The starting design is a 93-residue minibinder that lays three strands and its second helix against the target, a DUF3168 domain-containing protein from Mycobacterium sp.

Target: MPYLRLTSPPVDTEQRHRLAVELTDLVVRLLTPPPGRGRPTAEDTRARTTVQFTPYDPDALAIGGTMMADSGGRDVTLEFSDWGLSLRRQKVIAHELTDALSRLLGVEDIDAVNVRFHRYRPRDFAVGGVLLAQRIPVVARVAKLLAG

Starting design: MNEQVKKIRKRLYEIVDEFRKLKTQDERVKFLDKEMDIFLEESLKKYPSLNMAVKVDQLKTPEGLFADVHVFINTPDGESYYILVEVDLNDVN

In silico complex, binder last:
Amino acid sequence: MPYLRLTSPPVDTEQRHRLAVELTDLVVRLLTPPPGRGRPTAEDTRARTTVQFTPYDPDALAIGGTMMADSGGRDVTLEFSDWGLSLRRQKVIAHELTDALSRLLGVEDIDAVNVRFHRYRPRDFAVGGVLLAQRIPVVARVAKLLAG
Amino acid sequence: MNEQVKKIRKRLYEIVDEFRKLKTQDERVKFLDKEMDIFLEESLKKYPSLNMAVKVDQLKTPEGLFADVHVFINTPDGESYYILVEVDLNDVN
Repeated sequence: MPYLRLTSPPVDTEQRHRLAVELTDLVVRLLTPPPGRGRPTAEDTRARTTVQFTPYDPDALAIGGTMMADSGGRDVTLEFSDWGLSLRRQKVIAHELTDALSRLLGVEDIDAVNVRFHRYRPRDFAVGGVLLAQRIPVVARVAKLLAG
Repeated sequence: MNEQVKKIRKRLYEIVDEFRKLKTQDERVKFLDKEMDIFLEESLKKYPSLNMAVKVDQLKTPEGLFADVHVFINTPDGESYYILVEVDLNDVN
């Protein structure tokens, strides 16, 4: 299940709501596989995508030993947590999220936007007290979608 | 690691090694689709006590076409294993 934790300068309510929709839509586009038997739909992916906002106090974040309150910096961190993340998939996600966050938050220096990946195994995640590993789908046989 | 799981992983990487010898996208796609079906079927026949699934996902990028191969294995003693292999589906220059 995709979990996004955005650590940023404070954002107003309208901007935060826009970010929630835009980031979720992006994740749905990047992570929903082609339609197939036993495969999640766009609606399934959307329903399982979490975005959490953690704005920082500028006097509570330091980079290089200097507080954001002193530097005027607007650094942004997005923590992306999911299973099944390959390196190639992470490269695409990092690029797309950096572009979206730079645009939506008005951060012109894209090097001030960083994306951190927290890959977990099916044994490391539970919903309702049941591990994802215990829910290995019997219908998740090899999909013939590659032949298309 | 479970002995049967070690053998399944070894077989998976042998298939991936054969995949990488193919030169064209068409060959790579057809090989992967066919061989993952066979790999799952043979593994379940050889190790009938395991619960196993294989999933292959395509990823289209500006750098071309790639696939993620996911292998899920539950052993009867309650251990769970997950293997992720990324492969390049593009033509080899």

The binder's strands meet the target's Trp83 to Arg89 stretch, along with Pro122 and Ile136, while helix 2 and part of strand 1 lie against the target loop around Val142. All structures and binding changes here come from computational prediction, not measurement. Each variant is built on and compared with the working design, the best so far.

## L44V and I73T

With L44V and I73T, predicted affinity decreases. Leu44 in helix 2 only grazes the target's Arg141, and Ile73 in strand 2 has no consistent partner. The variant cannot be placed reliably, which these sparse contacts do not explain.

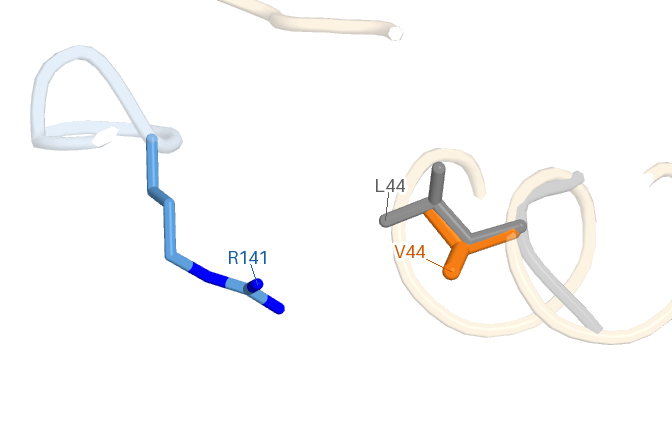
L44V, laid onto the earlier pose, near the target's Arg141, with the old side chain gray, the new one orange and target residues blue. Dashes in these pictures mark polar contacts in a single prediction; the text counts only contacts that most of the models share.

## E41S and L44Y

Combining E41S and L44Y in helix 2 is predicted to be neutral. Ser41 gains a hydrogen bond to the target's Lys144, and Tyr44 rests against Arg141 and Lys144. These added contacts bring no net gain, so the starting design stays.

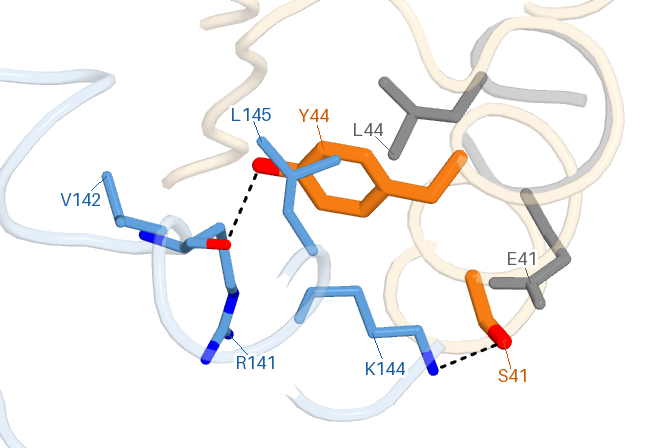
E41S and L44Y beside the target's Arg141, Val142, Lys144 and Leu145.

## D37G and L40F

The helix 2 pair D37G and L40F is predicted to be deleterious. Asp37 lies against the target's Val142 and forms a salt bridge with Lys144, while Leu40 brushes Val142. No convincing pose remains. Glycine removes the charge and may loosen the helix, and phenylalanine may crowd the site; either could be responsible.

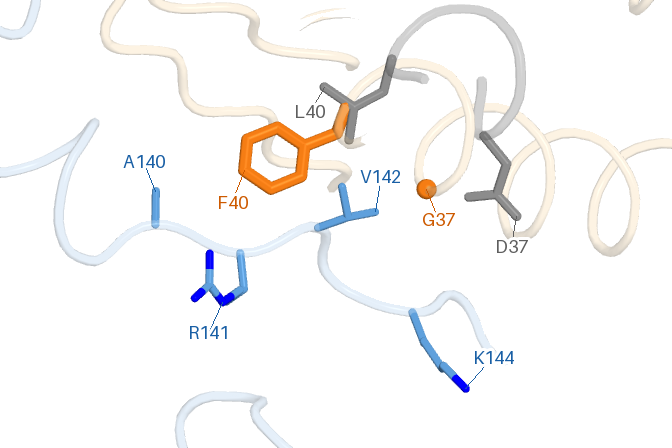
D37G and L40F near the target's Ala140, Arg141, Val142 and Lys144.

## N74A and Y82L

Predicted affinity falls with N74A and Y82L. Asn74 in strand 2 hydrogen-bonds to the backbone of the target's Ala133, and Tyr82 in strand 3 leans on Trp83 and Pro122. Losing both a polar group and an aromatic ring plausibly explains why the variant's placement becomes uncertain.

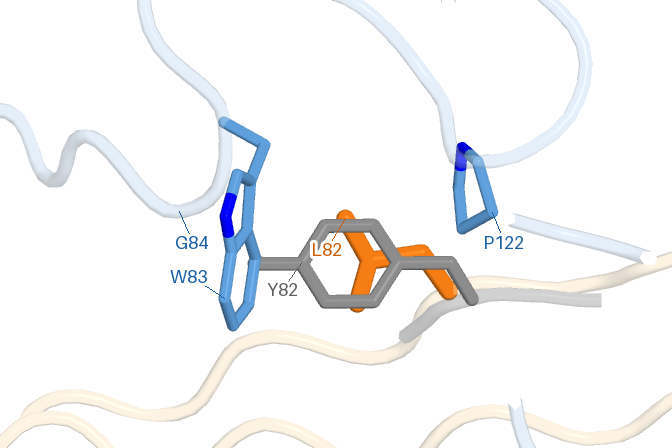
Y82L with the target's Trp83, Gly84 and Pro122.

## M36W and Q58W

Together, M36W and Q58W are predicted to be tolerated, without gain. In helix 2, Trp36 loses methionine's faint contact with the target's Val142. In strand 1, Trp58 trades glutamine's contacts with Leu146 for packing against Pro33, Pro34 and Arg39, and its backbone hydrogen-bonds to Arg89.

The pose shifts: the binder's Asp33 gains a salt bridge to the target's Arg39, but the binder's Asn74 and Tyr82 release Ala133 and Pro122. Gains and losses seem to cancel, and neither mutation is kept.

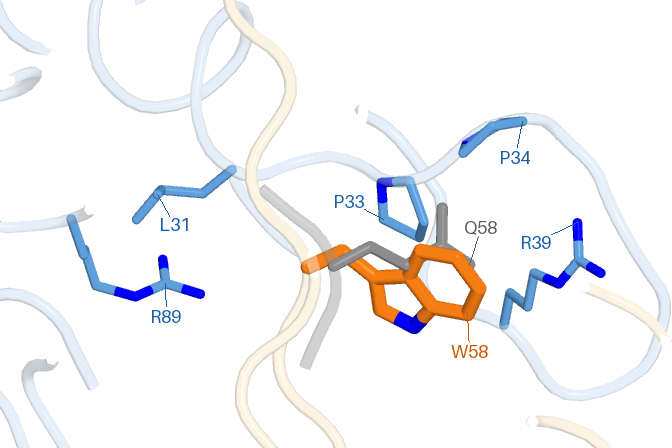
Q58W, with the old binder laid onto the new pose, among the target's Leu31, Pro33, Pro34, Arg39 and Arg89.

## V56Y

On its own, V56Y is predicted to be damaging. Val56 in strand 1 lightly touches the target's Arg39, Val142 and Ala143. Tyrosine leaves the complex without a dependable arrangement, suggesting too little room for a large ring.

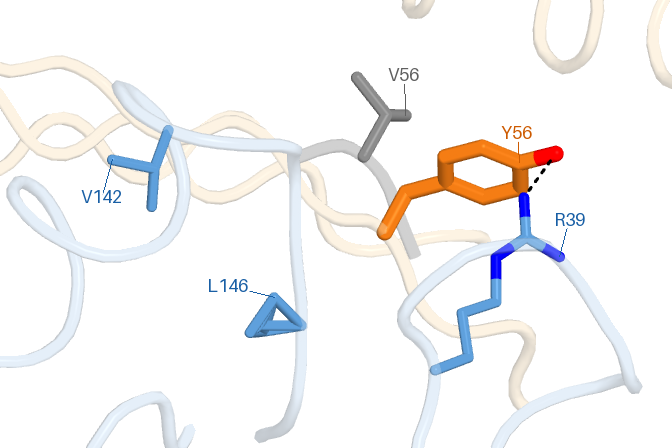
V56Y near the target's Arg39, Val142 and Leu146.

## L59I and I73V

L59I with I73V lowers predicted affinity. Leu59 in strand 1 lies along the target's Arg88 and Arg89, whereas Ile73 makes no lasting contact. The pose becomes unreliable. Isoleucine branches closer to the backbone and may fit the arginines poorly, though shortening Ile73 could also disturb the binder's fold.

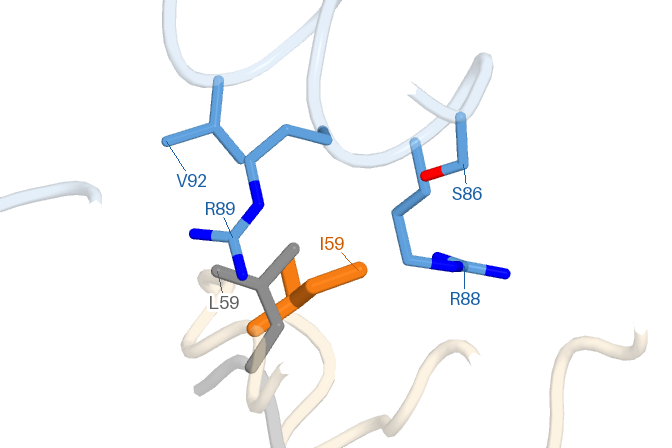
L59I beside the target's Ser86, Arg88, Arg89 and Val92.

## E63D

E63D leaves predicted affinity essentially unchanged. From a binder loop, Glu63 forms salt bridges with the target's Arg88 and Lys91. The shorter aspartate keeps only the Arg88 bridge, so the other appears dispensable. The working design retains Glu63.

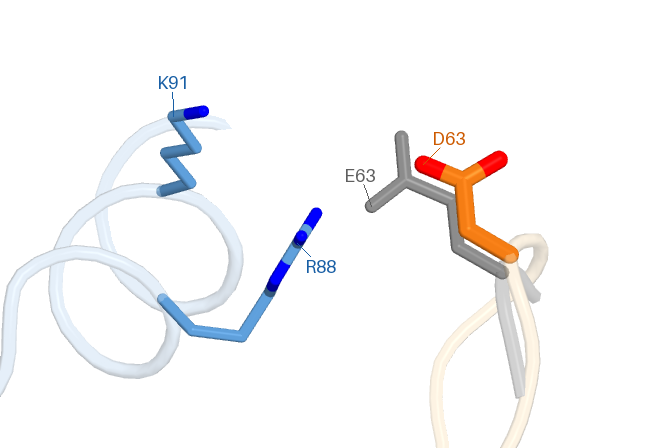
E63D with the target's Arg88 and Lys91.

## F72V

Predicted affinity increases with F72V. Phe72 in strand 2 touches the target's Trp83, Pro122 and Ile136; valine keeps only Ile136. Elsewhere, the binder's Tyr82 gains contact with Arg121, and its Gln58 with Leu145. A smaller side chain, well suited to a strand, may let its neighbours settle closer. This variant becomes the working design.

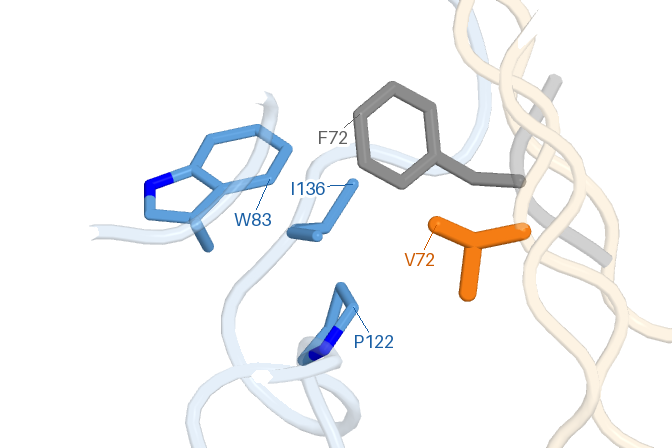
F72V against the target's Trp83, Pro122 and Ile136.

## L84Y

L84Y is predicted to be strongly deleterious. The binder's Leu84, in strand 3, sits against the target's Ser86. With tyrosine no credible complex emerges, probably because the ring is too bulky for this close approach.

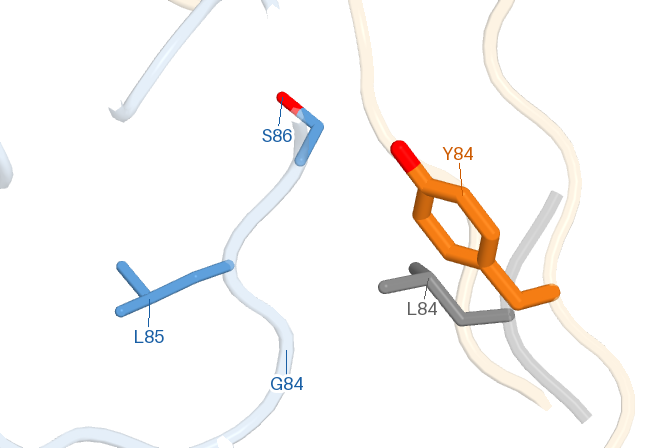
L84Y facing the target's Gly84, Leu85 and Ser86.

## E42D and N51E

The pairing of E42D and N51E is predicted to be beneficial. Position 42 in helix 2 has no stable target contact before or after. In strand 1, Glu51 reaches the target's Pro137, which asparagine did not, perhaps owing to its extra length. The pose shifts, giving the binder's Glu41 a salt bridge to Lys144 while its Gln58 leaves Leu145. Both mutations carry forward, their separate contributions unknown.

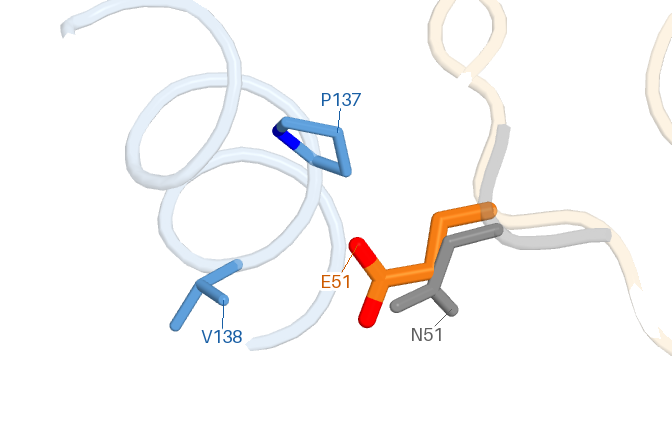
N51E near the target's Pro137 and Val138.

## F66Q

Predicted affinity drops sharply with F66Q. Phe66 in strand 2 lies against the target's Arg88, and the glutamine variant finds no well-defined pose. An aromatic face can support arginine's flat, charged head and its hydrocarbon stem, a role glutamine likely fills poorly.

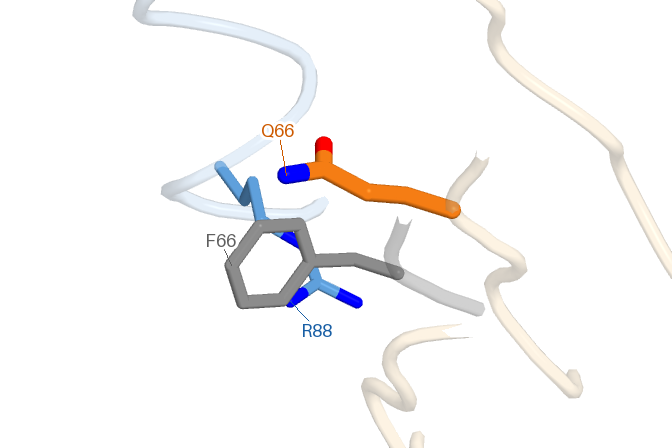
F66Q beside the target's Arg88.

## Q58P and H70N

Introducing Q58P and H70N is predicted to be advantageous. Gln58 by now only skims the target's Arg89; proline nestles against Pro34 and Leu145 and hydrogen-bonds to Arg89 through its backbone. In strand 2, Asn70 contacts Trp83, where histidine touched Gly84.

As the pose shifts, the binder's Lys55 meets Trp83, its Asp57 backbone bonds to Arg89, and its Tyr82 bonds to the Gly84 backbone, though the Glu41 salt bridge is lost. Tryptophan at 58 also reached Pro34 and Arg89 without a net gain, so proline's compactness or the change at 70 may matter. Both mutations are kept.

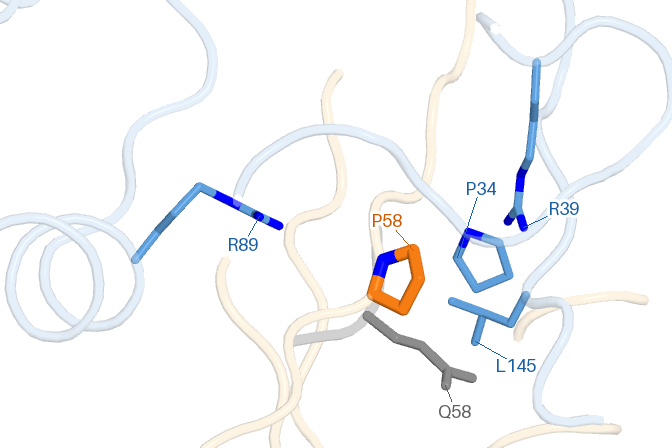
Q58P among the target's Pro34, Arg39, Arg89 and Leu145.

## V56P and F66Y

With V56P and F66Y, predicted affinity rises. Pro56 keeps valine's contact with the target's Leu145 and adds Val142 and a backbone hydrogen bond to Arg39. Tyr66 preserves the ring against Arg88. Nearby, the binder's Asp57 gains a salt bridge to Arg89, and its Lys55 a hydrogen bond to the Gly38 backbone.

Proline may stiffen this segment without the bulk tyrosine brought to position 56, but neither mutation is tested alone. Both join the working design.

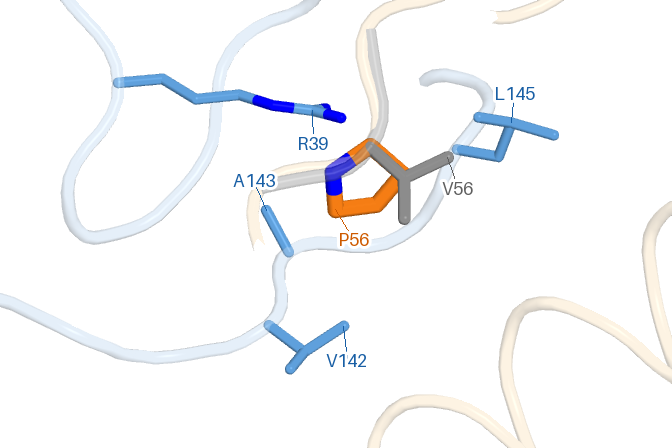
V56P with the target's Arg39, Val142, Ala143 and Leu145.

## L32D and E51V

L32D plus E51V is predicted to be severely damaging. Leu32 in helix 2 just reaches the target's Leu145, and Glu51 rests on Pro137. The variant has no trustworthy placement. Aspartate may put a charge in a hydrophobic setting, or valine may fall short of Pro137; the pair cannot distinguish these explanations.

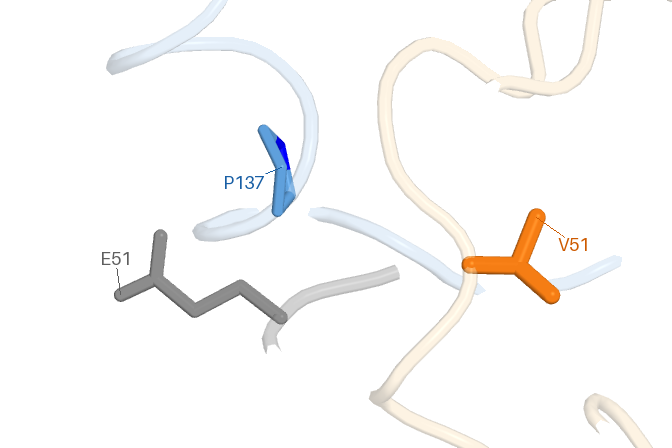
E51V, laid onto the earlier pose, near the target's Pro137.

## What the predictions favor

The best design carries E42D, N51E, V56P, Q58P, F66Y, H70N and F72V. Its modelled interface is well defined, and its predicted affinity is far above the start's.

Final design: MNEQVKKIRKRLYEIVDEFRKLKTQDERVKFLDKEMDIFLEDSLKKYPSLEMAVKPDPLKTPEGLYADVNVVINTPDGESYYILVEVDLNDVN

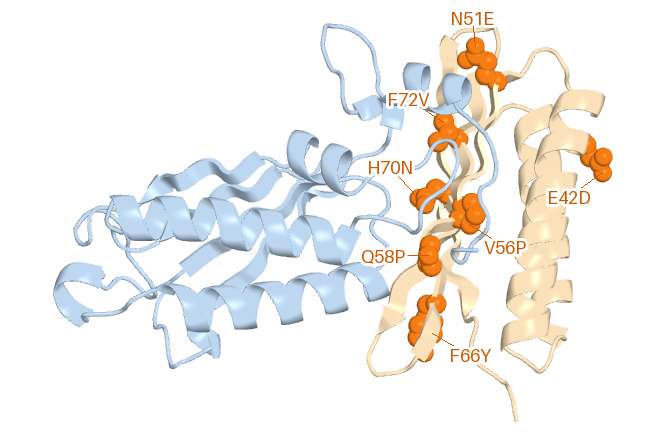
The whole final complex, with the target pale blue, the binder pale orange and side chains that differ from the start as orange spheres.

Around the target's Arg88 and Arg89, the predictions favor an aromatic ring at binder position 66, leucine at 59, and acidic partners at 57, 68 and 86. Against the target's Pro34, Val142 and Leu145, they favor compact nonpolar residues, with prolines at 56 and 58 supported by hydrophobic side chains from helix 2.

Along the target's Trp83 to Ser86 stretch, the favored binder has Asn70, Tyr82 and Leu84. Its small, hydrophobic Val72 meets the target's Ile136, Asn74 bonds to Ala133, and Glu51 reaches Pro137. Support for positions changed only in pairs is less certain.

The clearest things to avoid are tyrosine at binder positions 56 and 84 and glutamine in place of the ring at 66. Extra contacts alone need not raise predicted affinity, and this target appears to prefer side chains that fit over ones that simply add bulk.